Shaping a minibinder for a Pseudomonas antitoxin-domain protein

A tryptophan sits among hydrophobic side chains and scattered glutamates at the site considered here. The target is an antitoxin Xre/MbcA/ParS-like toxin-binding domain-containing protein from Pseudomonas. All structures and binding outcomes below are computed, with no measurements behind them.

Target sequence: MNKATETASPAHSPSTRFFDALALRKDPHACAALLRNQLDVSFYHDLALLVGMPIKELFSMLGVSPAVQRRWKKTQKLTISESDYAFHYALLIQDALGLFEGNRESTVEWLNRPTIALGNVTPASLLSTFVGIKLVESLIWRIENGVLG

Starting binder, 81 residues: MSLKEKTLKKMEEVLKRLKVSKEDQKELLKIIEAILDKGKVPKEPVLEFAEYFAIYITKKFRKIKREHGKASIEDMLKIFE

A model of the two together, with the target as the first chain:
């Protein structure tokens, strides 16, 4: 028997299904098919585990309204457009975690910090539009490739 | 504190947040100082961009060390040639 006698919650990891979905980022046809079939709300529970925050805090950061949250609680299913955004949030957060070598605290702090490179708004505030998501993705790419200032 | 000293202090803070070992912190700060002395970073570093540079250099250092067993100052400086 190994050291696993402790009852402290080991980090609950996102599901294998969640990571299998994210791996489709390199297969546009499979990705499109996945999103047309709509994601379950469980995708957001997995995303919350990935970034290491309570799901209510994640919804607040992403600007998901209480009305939308109530609908999801009843239907357990995202619309196609909601699935498209959720998938892109997850890819962005995965990339941001990569920027900080998996340090969840630093990643969340950065997402919520006014950022000069983005015009003195927080990265999280730009995630309400696809254009904003692309701006943050571009910044992450620039940092990782040394294309600064 | 001079601008260079403020920049190095900020970069040291970033290395700690990236969980860089104490030994690697010493080596990375030497590399960073050598790069700054060659004048290839912004002359008036906004601390945000100092942070991004430290992230970038740390990732390159780890990659080279992973691939070659070590990341010499000479190898790291070649990135900027």
């Amino acid at each position: 028997m190994n050291k696993a006698t402790e009852t402290a919650s080991p980090a609950h990891s996102p599901s294998t299904r969640f990571f299998d979905a994210l791996a489709l980022r390199k297969d546009p046809h499979a990705c499109a098919a996945l999103l047309r079939n709509q994601l379950d709300v469980s995708f957001y529970h997995d995303l919350a585990l990935l970034v290491g925050m309570p799901i209510k805090e994640l919804f607040s950061m992403l600007g998901v309204s209480p009305a939308v949250q109530r609908r999801w609680k009843k239907t357990q299913k995202l619309t196609i457009s909601e699935s498209d955004y959720a998938f892109h949030y997850a890819l962005l957060i995965q990339d941001a975690l990569g920027l900080f070598e998996g340090n969840r605290e630093s990643t969340v702090e950065w997402l919520n910090r006014p950022t000069i490179a983005l015009g003195n708004v927080t990265p999280a505030s730009l995630l309400s539009t696809f254009v904003g998501i692309k701006l943050v993705e571009s910044l992450i790419w620039r940092i990782e490739n040394g294309v600064l200032g | 504190m001079s601008l260079k000293e403020k920049t190095l202090k900020k970069m040291e803070e970033v290395l700690k947040r990236l969980k860089v070992s104490k030994e690697d912190q010493k080596e990375l700060l030497k590399i960073i100082e050598a790069i700054l002395d060659k004048g290839k970073v912004p002359k008036e570093p906004v601390l945000e961009f100092a942070e991004y540079f430290a992230i970038y250099i740390t990732k390159k250092f780890r990659k080279i060390k992973r691939e070659h067993g070590k990341a010499s100052i000479e190898d790291m400086l070649k990135i900027f040639e």

Each variant mutates the parent, the best binder so far, and is compared with it. Residues numbered above 81 belong to the target, and the others named belong to the binder.

Is the interaction with the target likely to be reinforced by E48I?

Prediction: Yes, likely reinforced. In helix 3, E48 rests against T115 and I116 and hydrogen-bonds to the backbone of I116 and A117. Isoleucine only grazes I116, so the benefit may arise elsewhere: K19 gains salt bridges to E105 and E109, and P45 meets L148, although R17, L18 and Y52 lose contacts. E48I is carried forward.

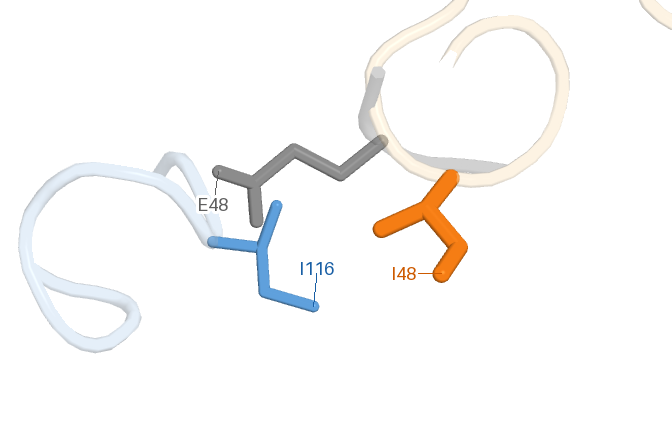
E48I beside target I116, with the old side chain gray, the new one orange and the target blue. Dashes in these pictures mark polar contacts in a single prediction; the description keeps to bonds found in a majority of the models.

Does E51D+I55M weaken or strengthen binding to the target?

Prediction: Weakens greatly. In helix 4, E51 pairs with R113, while I55 nestles against L99, F100 and I143. The variant cannot be placed reliably on the target. Aspartate may reach too short, or flexible methionine may fit poorly, but the effects cannot be separated.

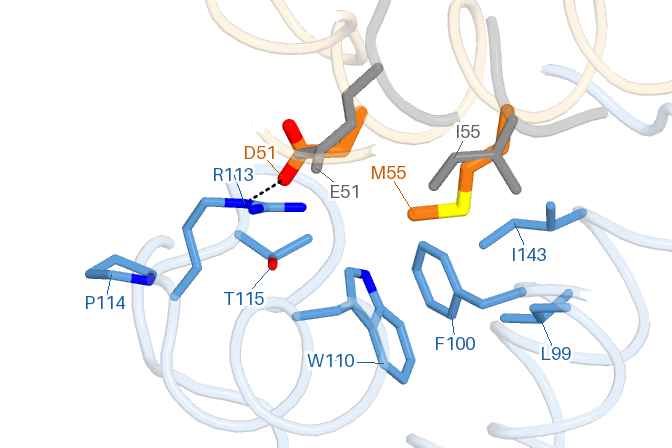
E51D+I55M near target L99, F100, R113 and I143.

Estimate whether R17L+Y52D improves, impairs, or maintains binding.

Prediction: Likely improves. In helix 1, leucine removes a positive charge near R113, lies against E109 and makes a backbone hydrogen bond to S106. In helix 4, aspartate keeps tyrosine's contact with I143 but gives up T115, A117 and L139. L18 regains F100, while K19 loses E109. Reduced repulsion is a plausible cause, though neither mutation is tested alone. Both join the parent.

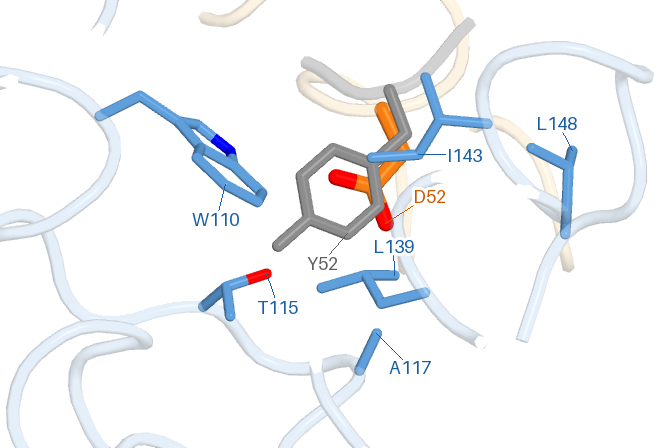
Y52D among target T115, A117, L139 and I143.

Say whether E51R+R62E hurts or helps binding.

Prediction: Hurts badly. These helix 4 residues form salt bridges in the parent, E51 with R113 and R62 with E101. Reversing both would set like charges face to face, which may explain why no dependable bound arrangement emerges.

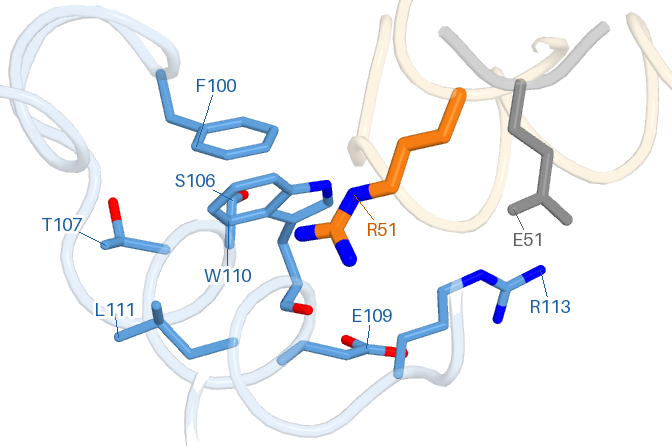
E51R overlaid on the parent's pose, near target E109, W110 and R113.

Is the interaction likely to be reinforced by P45E+F49V?

Prediction: No, likely undermined severely. P45 in helix 3 touches L148, and the loop residue F49 spans I116, A117, L148 and G149. Glutamate finds no lasting partner, valine reaches only L148, and V46 loses its contact there. New contacts from K10 and L17 apparently cannot replace this nonpolar coverage.

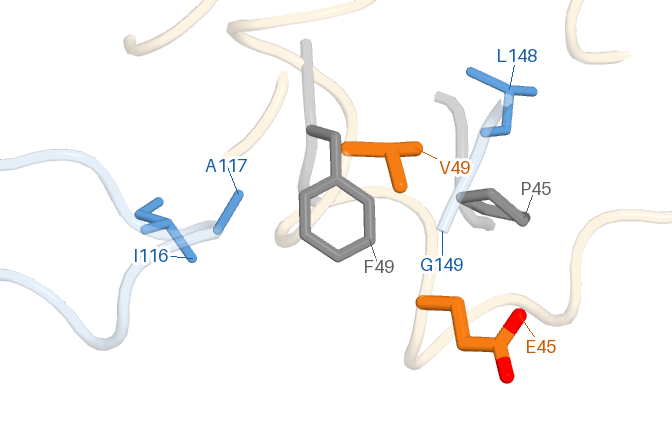
P45E+F49V with target I116, A117, L148 and G149.

Does L17M+F53I weaken or strengthen binding?

Prediction: Weakens sharply. Methionine keeps leucine's contacts and adds F100 and W110, while position 53 in helix 4 still touches L148. However, V46 parts from L148 and F49 from I116. Removing the ring at 53 may loosen the neighboring packing, but the contacts do not readily explain so large a decline.

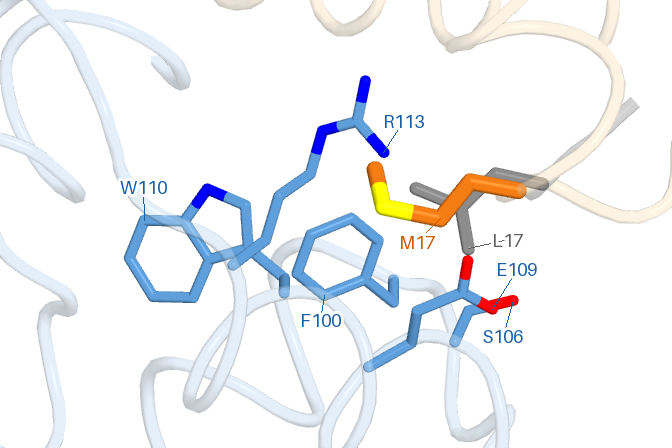
L17M beside target F100, S106, E109 and W110.

Estimate whether F49R improves, impairs, or maintains binding.

Prediction: Likely impairs. Arginine retains A117 and L148 and hydrogen-bonds to the L148 backbone, but it loses I116 and G149 and brings its charge close to R142. The new bond seems insufficient to offset that repulsion and the missing ring.

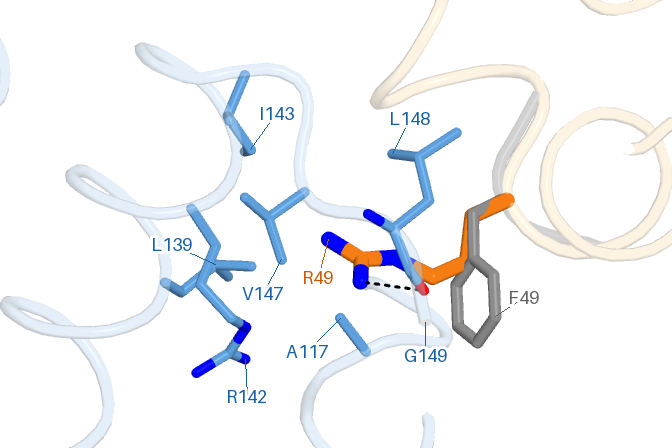
F49R near target A117, R142 and L148.

Say whether F53Y+R62M hurts or helps binding.

Prediction: Hurts greatly. Tyrosine meets L148 as phenylalanine does, but methionine forfeits the salt bridge to E101 and makes no stable contact instead. V46 also leaves L148. The lost charge pair is a reasonable suspect, although the added hydroxyl may carry its own cost.

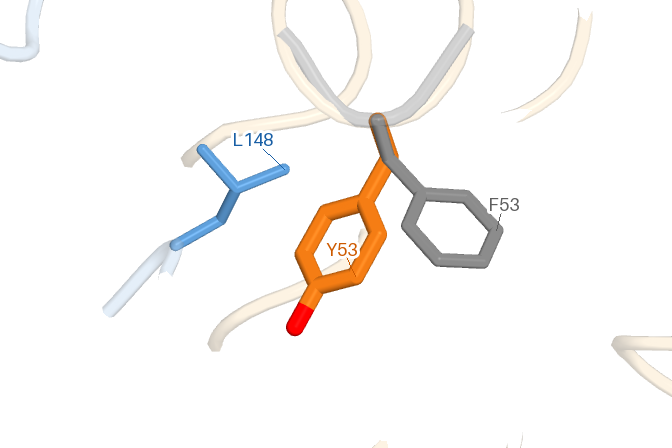
F53Y next to target L148.

Is the interaction likely to be reinforced by F49Y+R62H?

Prediction: Yes, likely reinforced. Tyrosine preserves the ring's coverage of I116, A117, L148 and G149. Histidine trades the E101 salt bridge for a hydrogen bond and direct packing, suggesting that a compact polar ring suits this glutamate. Elsewhere, K19 recovers E109, Y56 reaches I143, L17 shifts from S106 and E109 to R113, and L18 loses F100. Both mutations are carried forward.

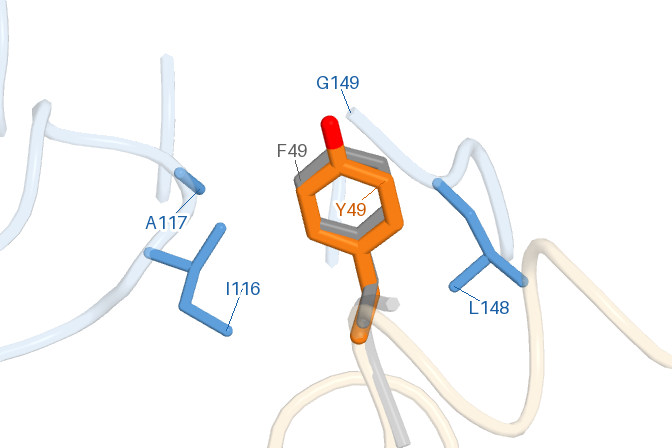
F49Y with target I116, A117, L148 and G149.

Does K19I+F53D weaken or strengthen binding?

Prediction: Weakens drastically. Isoleucine cannot form the salt bridges that the loop residue K19 makes with E105 and E109, and aspartate puts a charge where F53 meets nonpolar L148. Either change could account for the lack of a convincing modelled complex.

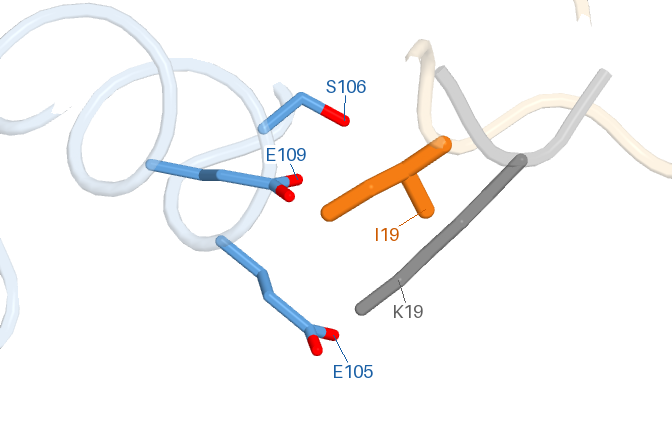
K19I near target E105, S106 and E109.

Estimate whether V46F+I55M improves, impairs, or maintains binding.

Prediction: Likely impairs, by a wide margin. V46 in helix 3 only brushes L148 in the parent, and the variant's placement is too uncertain to assign contacts. Phenylalanine may crowd its neighbors. Both variants containing I55M fare badly, hinting that L99, F100 and I143 prefer branched isoleucine, but each carries another mutation.

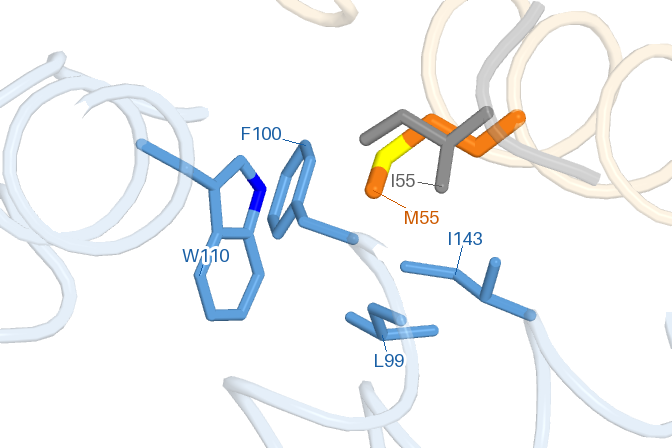
I55M among target L99, F100, W110 and I143.

Say whether P45F hurts or helps binding.

Prediction: Hurts severely. Proline fits against L148, whereas the phenylalanine variant settles into no clear binding position. Hydrophobicity alone seems inadequate here; proline's small size or its restraint on the backbone may matter.

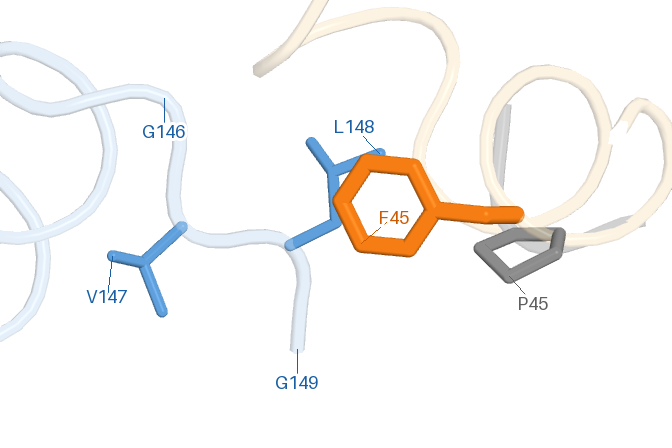
P45F overlaid on the parent's pose, beside target G146, V147, L148 and G149.

Is the interaction likely to be reinforced by Y49T+K59L?

Prediction: No, likely undermined heavily. K59 in helix 4 lies along L99 and E101, hydrogen-bonds to the G98 backbone and pairs with E144. Leucine can make neither polar interaction, and threonine lacks the broad ring of Y49. No trustworthy complex results, and both losses may contribute.

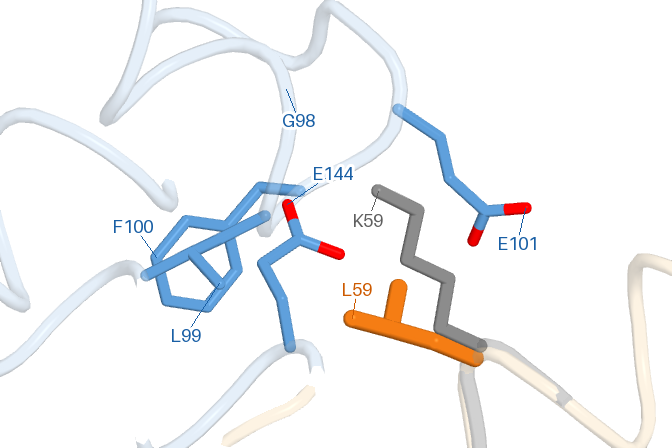
K59L overlaid on the parent's pose, near target G98, L99, E101 and E144.

Does Y49M+Y56L weaken or strengthen binding?

Prediction: Weakens greatly. Y49 spans the target's I116 loop and its C terminus, while Y56 in helix 4 covers I143 through G146. With both replaced, the binder has no well-defined placement. Flat rings may suit these glycine-containing surfaces better than aliphatic chains, though each mutation's share is unknown.

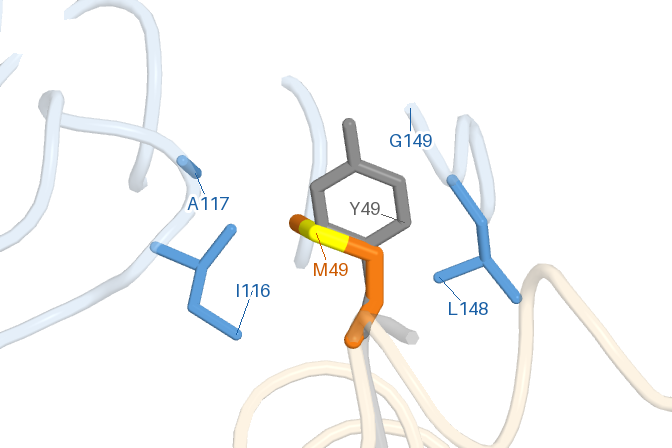
Y49M with target I116, A117, L148 and G149.

Estimate whether I48K+D52S improves, impairs, or maintains binding.

Prediction: Likely maintains. Lysine leans more fully on I116 than isoleucine does, and serine keeps the I143 contact. Unless opposing effects cancel, position 48 tolerates a charge and position 52 does not need one. The parent is retained.

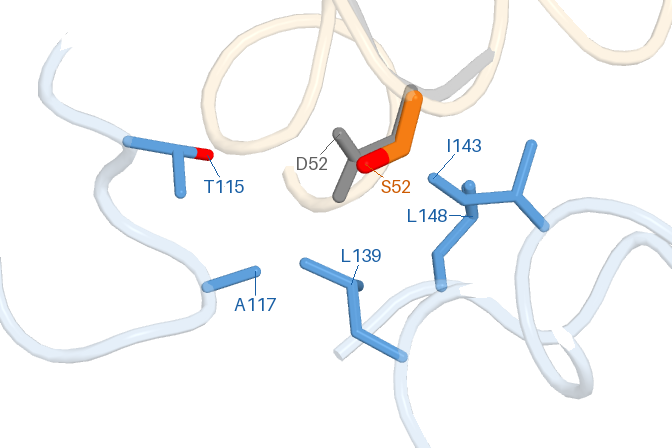
D52S near target T115, A117, L139 and I143.

Say whether Y49F hurts or helps binding.

Prediction: Neither; it stays about the same. Phenylalanine covers the same target residues, so the hydroxyl appears dispensable. This reversal also suggests that R62H supplies most of the gain from F49Y+R62H. The parent keeps Y49.

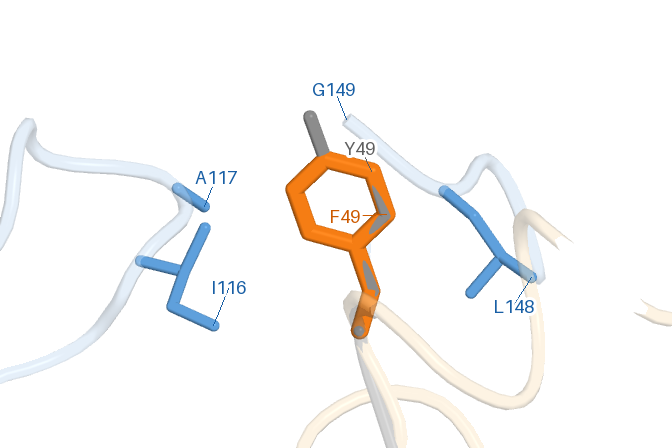
Y49F with target I116, A117, L148 and G149.

The best design overall carries R17L+E48I+F49Y+Y52D+R62H and is predicted to bind far better than the starting binder.

Final sequence: MSLKEKTLKKMEEVLKLLKVSKEDQKELLKIIEAILDKGKVPKEPVLIYAEDFAIYITKKFHKIKREHGKASIEDMLKIFE

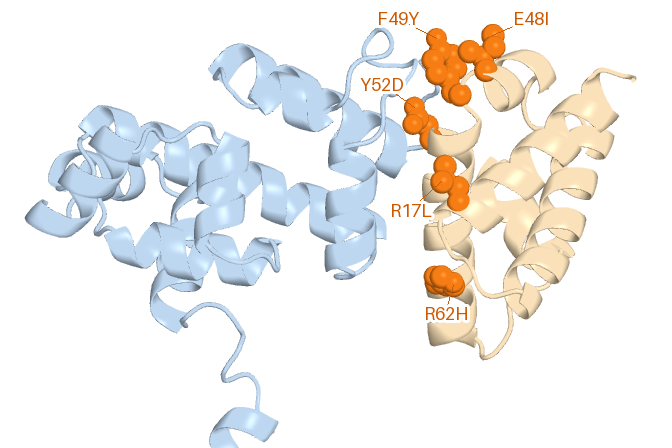
The final complex, with the target pale blue, the binder pale orange and the side chains of R17L+E48I+F49Y+Y52D+R62H as orange spheres.

The predictions favor a binder that covers the target's nonpolar patches closely. The clearest preferences are phenylalanine or tyrosine at 49, between I116 and L148, and proline at 45. Paired mutations also support keeping F53 against L148, I55 against L99, F100 and I143, and Y56 over I143 through G146.

Around that core, they favor complementary polar partners: K19 for E105 and E109, E51 for R113, K59 for E144 and the G98 backbone, and a hydrogen-bond donor at 62, apparently best as histidine, for E101. Neutral leucine at 17 seems to suit its place beside R113, while 48 and 52 allow some latitude. They argue against placing positive charge near R113 or R142, reversing salt bridges, removing the rings at 49, 53 and 56, or assuming that a larger hydrophobic side chain will fit better.